# Side-chain replacements at a minibinder interface with ThiS

## The starting design and its site

The starting design was an 81-residue helical minibinder directed at the bacterial sulfur carrier protein ThiS.

Target sequence: MRRGRRRVGAVIKIVVNGKDTEIEGFQSVFGLLDCLNINPLQVAVAINGEVLPRDSWAQTEIRAGDTLEIVRAVGGG

Starting binder sequence: SRKEKLKKFKKFAYKLFKILPKKDAKELKKALSKAKNNEDLLEFAARVRAFVREEGKSTGDEEVYQKWIDRLDDLLEEVFR

Predicted structure:
């Protein structure tokens, strides 16, 4: 361990859209969307059964065991 | 047309509510009746998926309940097209 960095790099296990997913710890909702390559525009997020308003995404940390539903406004055309 | 796609989405949503506990269905019916824009529909769908997925876990029929989610998602995509 070269660099004493605290919890950086720790992996946590969550469920996204029903699928087991591993991400680095200490991610906000925005961080998660970036990790998943999801455009944060035109999406809705629910965490553990509750819709999370967009104004809360930056300060909401994803924790191990969280279950998320991410719904995207993707149309065919 | 968007109006036809939205009607189809809502009709399917009412069928979906029947596989959920009555309290959850009542809450979702109210949310759907108040949805006015795409953001409301997205939030509605996210809440529905959470309830349906939890019910699938509770009954042990996760694959069946996933099919309901997939169809809801398809119909919602048609509304946004």
């Amino acid at each position: 361990m070269r660099r004493g960095r605290r919890r950086v790099g720790a992996v946590i296990k969550i469920v996204v859209n029903g699928k087991d997913t591993e991400i680095e710890g200490f991610q906000s909702v925005f961080g998660l969307l970036d990790c998943l390559n999801i455009n944060p525009l035109q999406v809705a997020v629910a965490i553990n059964g509750e819709v999370l308003p967009r104004d809360s995404w930056a300060q909401t940390e994803i924790r191990a065991g969280d279950t998320l539903e991410i719904v995207r406004a993707v149309g065919g055309g | 047309s968007r109006k036809e796609k939205l009607k189809k989405f809502k009709k399917f949503a009412y069928k979906l509510f029947k596989i959920l506990p009555k309290k959850d269905a009542k809450e979702l019916k109210k949310a759907l009746s108040k949805a006015k824009n795409n953001e409301d529909l997205l939030e509605f769908a996210a809440r529905v998926r959470a309830f349906v997925r939890e019910e699938g876990k509770s009954t042990g029929d996760e694959e069946v309940y996933q099919k309901w989610i997939d169809r809801l998602d398809d119909l919602l995509e048609e509304v946004f097209r």

All structures and effects on binding described here were computed, and none was measured.

Helix 3 of the binder lay across the target's strands and adjoining loops. Binder Leu42 rested against target Gln42, Val43, Val71, Arg72 and Ala73, and binder Ala45 also met target Val71. Binder Glu43 and Arg47 touched target Val51, while binder Arg49 and Arg53 both formed salt bridges with target Glu69. From helix 4, Glu77 and Phe80 reached target Val74 and Ala73, respectively.

Each trial was compared with the baseline, the best design up to that point. Replacements always refer to the binder.

## The patch around target Glu69 and the end of helix 4

In trial 1, p.Arg53Lys ranked far lower than the baseline. Arg53 had paired with target Glu69 while lying against target Asn17 and Gly18, and with lysine the complex could not be modelled with confidence. Positive charge alone evidently fell short, perhaps because lysine lacks the reach and the flat hydrogen-bonding head of arginine.

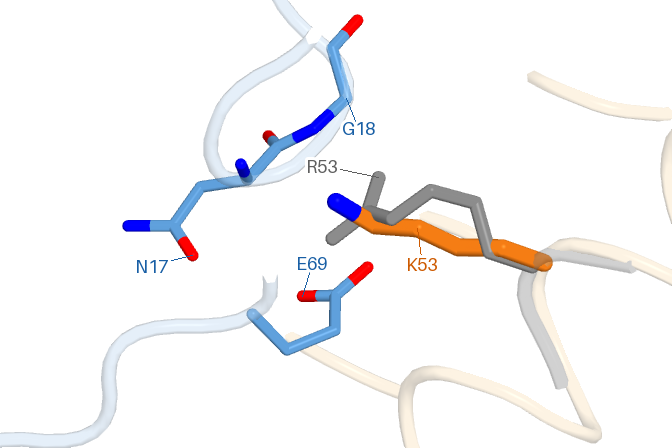
p.Arg53Lys is overlaid on the baseline pose, with the old side chain in gray, the new one in orange, and target Asn17, Gly18 and Glu69 in blue. Throughout, dashed lines are the polar contacts of just the one model drawn; some don't hold up in repeat predictions, and the text doesn't count them.

Trial 2, p.Phe80Met, was predicted to be neutral. Methionine rested on target Ala73 as phenylalanine had, suggesting that this small nonpolar contact did not require a ring. The baseline was unchanged.

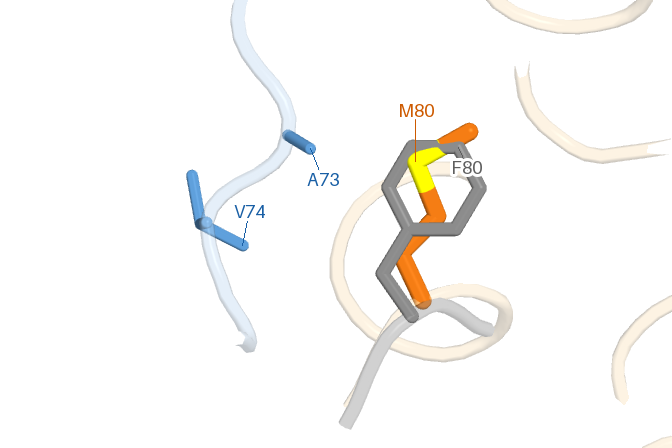
p.Phe80Met is shown beside target Ala73 and Val74.

With p.Arg49Thr in trial 3, computed binding stayed about level, and the replacement was not kept. Threonine still touched target Glu69 but gave up the salt bridge, the contact with target Val71, and hydrogen bonds to target Asn17 and the Ile70 backbone. Binder Ala45 also left target Val71. New contacts may have compensated: binder Ala46 settled against target Ala44 and Val71, and binder Glu39 paired with target Arg54.

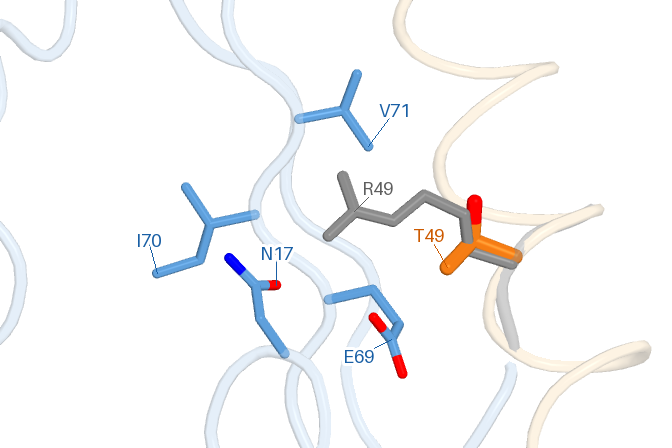
p.Arg49Thr is shown with target Asn17, Glu69, Ile70 and Val71.

Trial 4 tested p.Arg53Gln, a large predicted loss. No reliable binding arrangement emerged. Glutamine can donate hydrogen bonds but cannot form a salt bridge with target Glu69, and together with the lysine result this suggested that both the charge and the shape of arginine mattered.

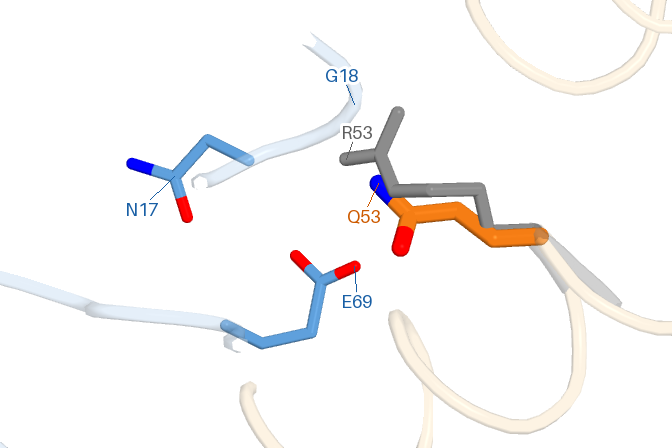
p.Arg53Gln is overlaid on the baseline pose near target Asn17, Gly18 and Glu69.

In trial 5, p.Glu77Gln ranked higher and entered the baseline. Glutamine kept the contact with target Val74 and added hydrogen bonds to the backbone of target Arg72 and Val74. A likely explanation was that an amide, unlike a charged carboxylate, can donate to backbone carbonyls as well as accept from backbone NH groups.

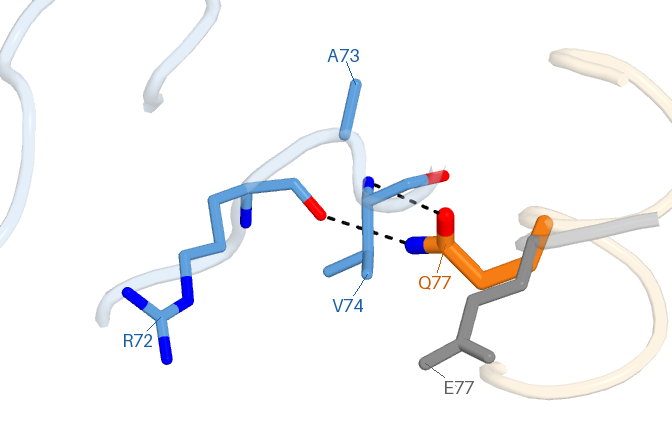
p.Glu77Gln is shown alongside target Arg72, Ala73 and Val74.

## Helix 3 against the target strands

Computed binding went down with p.Glu43Ile in trial 6. Glu43 had lain against target Ala44 and Val51, whereas isoleucine met only the valine. Binder Ala50 gained contact with target Gly49, and binder Arg47 lost a salt bridge to target Glu50. The shorter, branched side chain may have been unable to span the surface that glutamate covered.

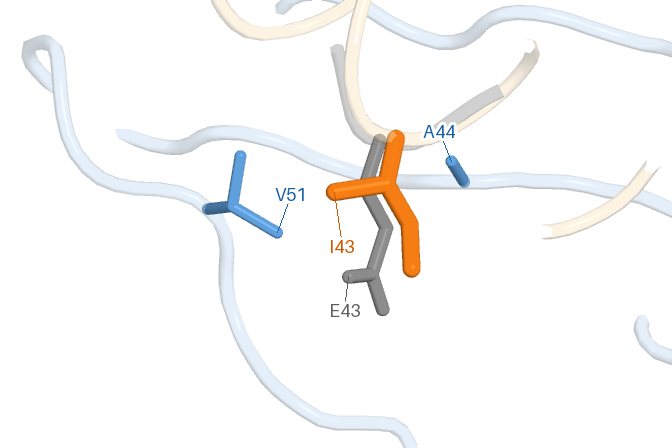
p.Glu43Ile is shown with target Ala44 and Val51.

Trial 7 combined p.Leu42Glu/p.Ala50Ser/p.Leu76Phe/p.Phe80Glu, and the variant was far less likely to bind, by the model. Its placement on the target was uncertain. Ala50 and Leu76 had only grazed the target, but Leu42 had fitted against target Val43 and Val71, and Phe80 against target Ala73. Putting charges on these nonpolar surfaces was a plausible cause, although no single replacement could be blamed.

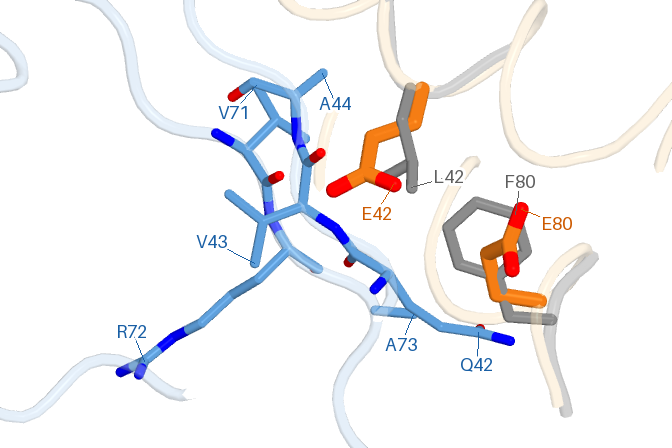
p.Leu42Glu and p.Phe80Glu are overlaid on the baseline pose near target Val43, Val71, Arg72 and Ala73.

Trial 8, p.Glu43Asn/p.Ala45Leu/p.Arg49Lys/p.Arg53His, ranked far lower. Many contacts survived: Leu45 met target Val71, Lys49 hydrogen-bonded to target Asn17 and the Ile70 backbone, and His53 hydrogen-bonded to target Glu69. However, both salt bridges to that glutamate disappeared, and Asn43 no longer reached target Ala44. The earlier single replacements made the loss of Arg53 a likely contributor, though it was not isolated here.

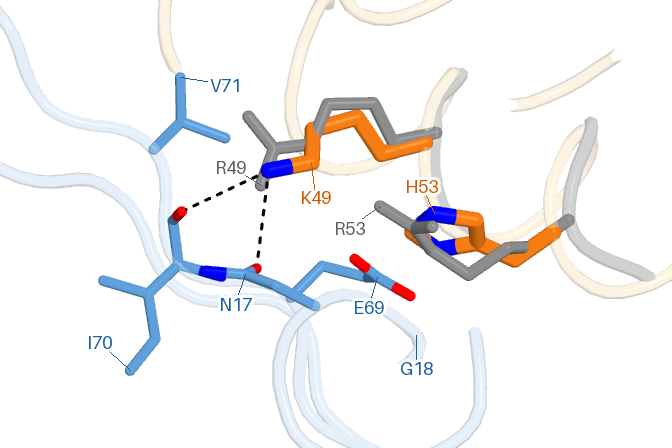
p.Arg49Lys and p.Arg53His are shown with target Asn17, Gly18, Glu69, Ile70 and Val71.

In trial 9, p.Ala46Lys was predicted to be strongly deleterious. Binder Ala46 had made only glancing contact with target Ala44, Ala46, Glu69 and Val71, yet lysine left the model without a dependable complex. The alanine probably faced the strands too closely to leave room for a long, charged side chain.

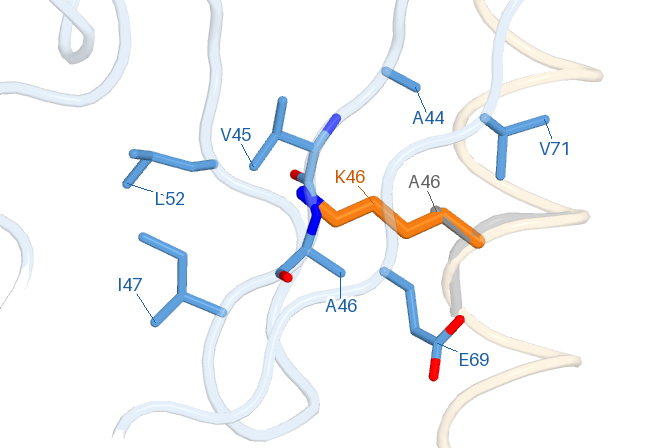
p.Ala46Lys is overlaid on the baseline pose among target Ala44, Ala46, Glu69 and Val71.

Computed binding fell sharply in trial 10 with p.Ala45Gly/p.Ala46Gln/p.Phe51Tyr/p.Leu76Met, and no pose could be trusted. Glycine removed the methyl group that had touched target Val71 and may have loosened the helix, while glutamine added bulk at position 46. Phe51 and Leu76 had been marginal to the interface. The separate effects remained unresolved.

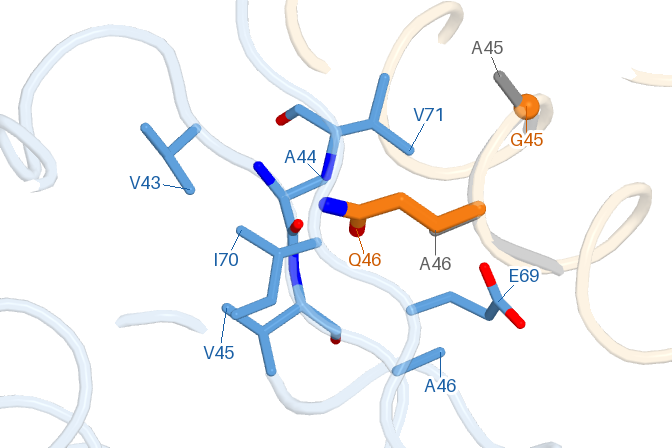
p.Ala46Gln and p.Ala45Gly are overlaid on the baseline pose near target Ala44, Ala46, Glu69 and Val71.

## The surface around target Val71 and Ala73

Trial 11, p.Leu42Val, gave a large predicted loss. Valine kept target Val71 and Arg72 but exchanged target Gln42 and Val43 for Ala44 and Ala73. Binder Ala46 took over from Ala45 on target Val71, binder Arg47 lost its salt bridge, and binder Gln77 lost its hydrogen bond to target Val74. The shorter side chain appeared to reseat the binder, suggesting that reach mattered as well as hydrophobicity.

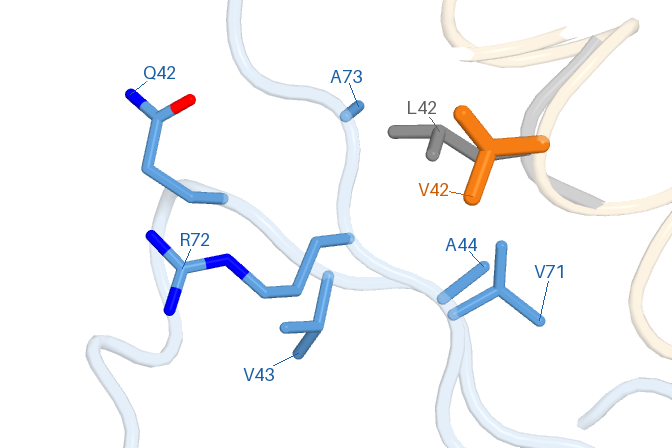
p.Leu42Val is shown with target Gln42, Val43, Ala44, Val71, Arg72 and Ala73.

In trial 12, p.Phe80Tyr ranked lower. The ring still lay on target Ala73, and the added hydroxyl found no hydrogen-bond partner on the target. Binder Leu42 lost contact with target Arg72. This position may have preferred a nonpolar side chain, although the contacts explained little of the drop.

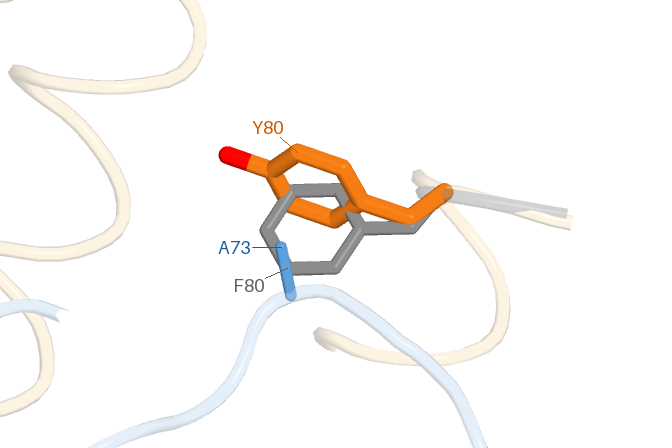
p.Phe80Tyr is shown against target Ala73.

The p.Leu42Ser variant of trial 13 was much less likely to bind, by the model. Serine hydrogen-bonded to the backbone of target Arg72 and touched target Ala73, but abandoned target Gln42, Val43 and Val71. Also lost were the binder's Ala45 contact, its Arg47 salt bridge and the bond from its Gln77 to target Arg72. The new hydrogen bond apparently could not replace leucine's nonpolar packing.

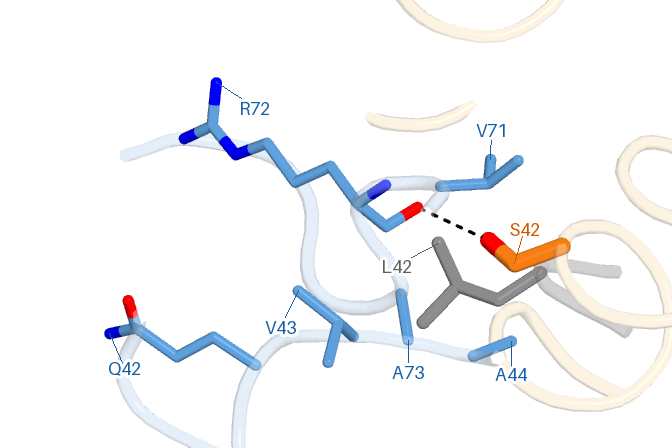
p.Leu42Ser is shown with target Gln42, Val43, Val71, Arg72 and Ala73.

Trial 14 introduced p.Ala46Tyr, and computed binding went down steeply. The model could not place the binder reliably. As an aromatic ring fared no better than lysine, crowding against the target strands seemed a better explanation than charge alone.

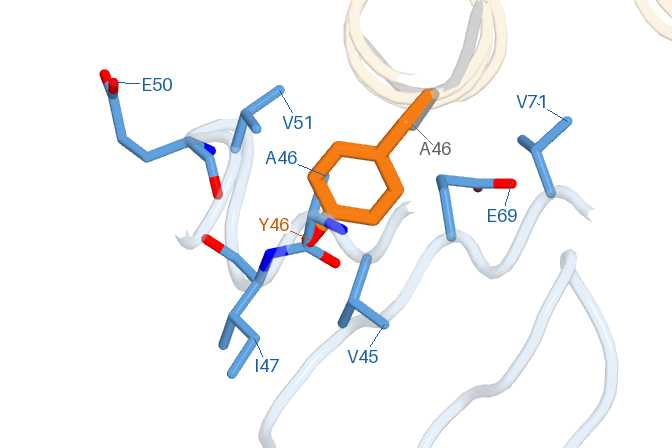
p.Ala46Tyr is overlaid on the baseline pose near target Ala46, Val51, Glu69 and Val71.

## Along helix 3 and the interface rim

In trial 15, p.Glu39Gln was predicted to be beneficial and joined p.Glu77Gln in the baseline. Glu39 had made no consistent contact, whereas glutamine hydrogen-bonded to the backbone of target Val43. As at position 77, an amide seemed to suit exposed backbone better than an acid. The gain came despite loss of the salt bridge between binder Arg47 and target Glu50.

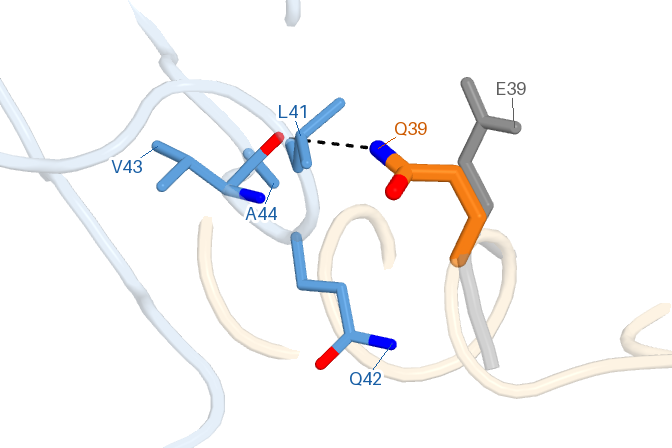
p.Glu39Gln is shown beside target Leu41, Gln42, Val43 and Ala44.

Trial 16, p.Arg47Leu/p.Arg49Ser/p.Glu54Arg/p.Phe80Leu, brought a predicted gain, and all four replacements were carried forward. Leu47 and Leu80 maintained the contacts with target Val51 and Ala73, respectively, both suitable partners for an aliphatic side chain. Ser49 touched only target Glu69, giving up the arginine's salt bridge and hydrogen bonds, and position 54 had no lasting contact before or after. Binder Ala46 now pressed on target Val71, as it had with Thr49, so a small residue at 49 may have allowed a closer approach. The gain could not be assigned to any one replacement.

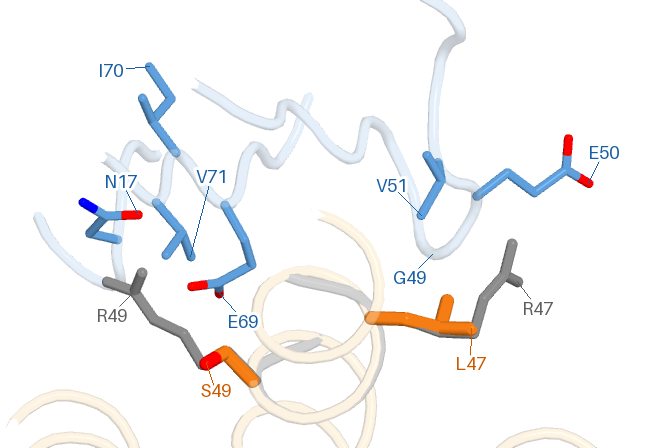
p.Arg49Ser and p.Arg47Leu are shown with target Asn17, Glu50, Val51, Glu69 and Val71.

In trial 17, p.Ala50Leu/p.Phe51Met/p.Asp73Arg/p.Arg81Met ranked lower. Leu50 made fuller contact with target Gly49 and Glu69 than alanine had, and binder Arg73 gained a salt bridge to target Glu69 and hydrogen bonds to target Asn17 and the Ile70 backbone. Met51, however, lost the phenylalanine's contact with target Gly49, and Met81 lost a faint one with target Gly76. The added contacts brought no net benefit, and the cause of the decline was unclear.

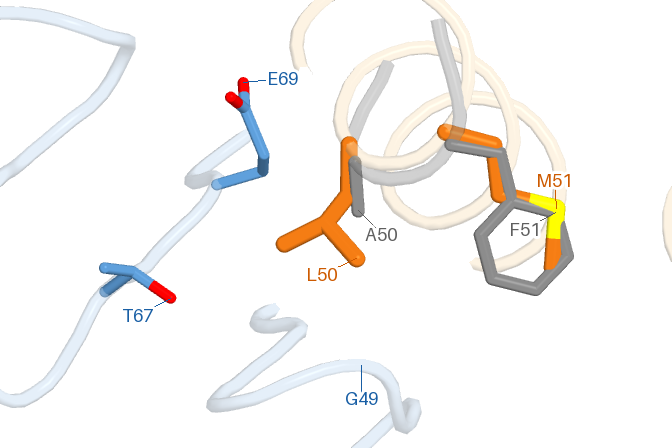
p.Ala50Leu and p.Phe51Met are shown with target Gly49, Thr67 and Glu69.

Trial 18, p.Leu42Asn/p.Leu47Trp/p.Phe51Ser/p.Arg81Tyr, was predicted to be strongly deleterious and yielded no credible complex. The set made position 42 polar, placed a bulky ring by target Val51, removed the ring from target Gly49 and altered the barely engaged terminal residue. Given the valine and serine results, losing Leu42 might have been enough, but the others could also have contributed.

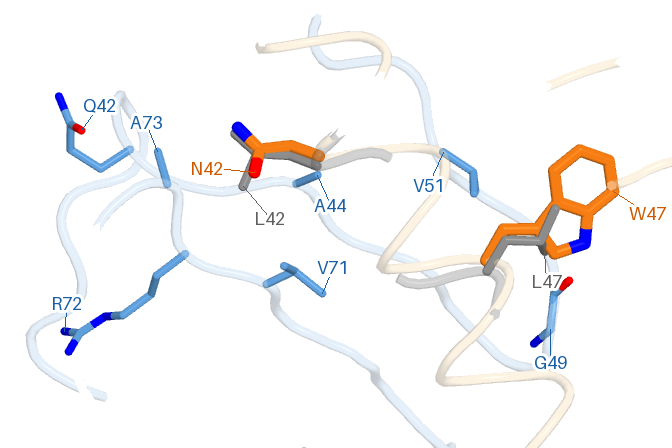
p.Leu42Asn and p.Leu47Trp are overlaid on the baseline pose near target Gln42, Val51, Val71 and Arg72.

Trial 19 applied p.Ala46Tyr to the updated baseline, and it again ranked far lower. Binder Ala46 had by now settled against target Val71, and tyrosine left the pose undetermined. The intervening replacements had apparently opened no room for a ring.

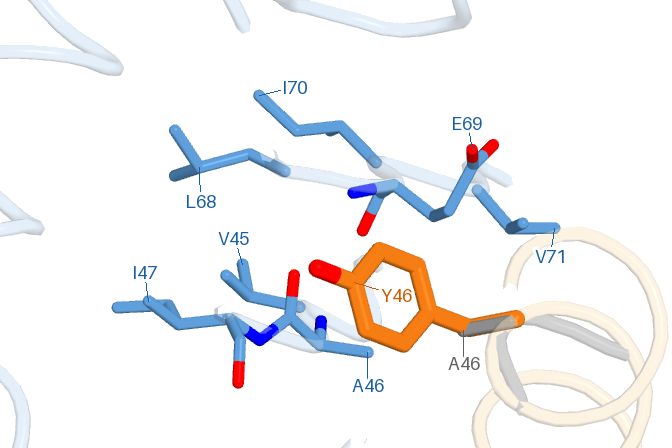
p.Ala46Tyr is overlaid on the baseline pose near target Ala46, Ile47, Glu69 and Val71.

## The interface as a whole

The best design was that of trial 16, which carried p.Glu39Gln/p.Arg47Leu/p.Arg49Ser/p.Glu54Arg/p.Glu77Gln/p.Phe80Leu. It ranked far higher than the starting design, and its interface was predicted with confidence.

Final binder sequence: SRKEKLKKFKKFAYKLFKILPKKDAKELKKALSKAKNNQDLLEFAALVSAFVRREGKSTGDEEVYQKWIDRLDDLLQEVLR

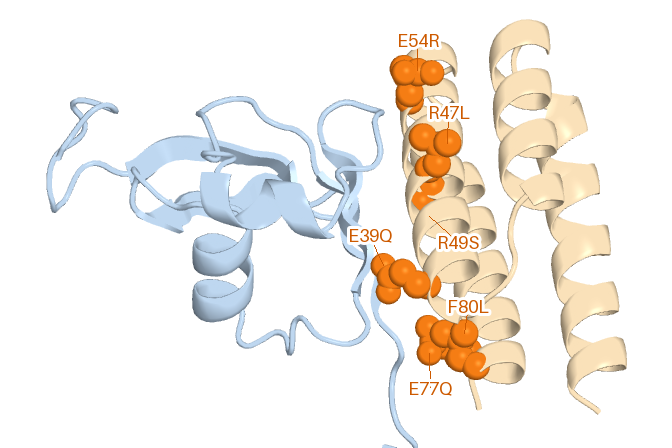
The final complex is shown with the target in pale blue, the binder in pale orange, and side chains that differ from the start as orange spheres.

Against ThiS, the predictions favored an interface built on three binder residues: Leu42 against target Gln42, Val71 and Arg72, a small Ala46 close to target Val71, and Arg53 paired with target Glu69. Uncharged amides at binder positions 39 and 77 were preferred to acids, with hydrogen bonds to the target backbone at Val43 and at Arg72 and Val74, respectively.

Other binder positions allowed more choice. Position 49 accepted a small polar residue, position 47 accepted leucine on target Val51, and position 80 accepted phenylalanine, methionine or leucine on target Ala73, although the leucines were tested only in combination. Glutamate was preferred to isoleucine at 43, while Ala45 and Phe51 supplied supporting contacts whose value was never tested alone.

The predictions argued against shorter or polar side chains at binder position 42, bulk at 46, tyrosine at 80, and any substitute tried for Arg53, even one that kept its charge.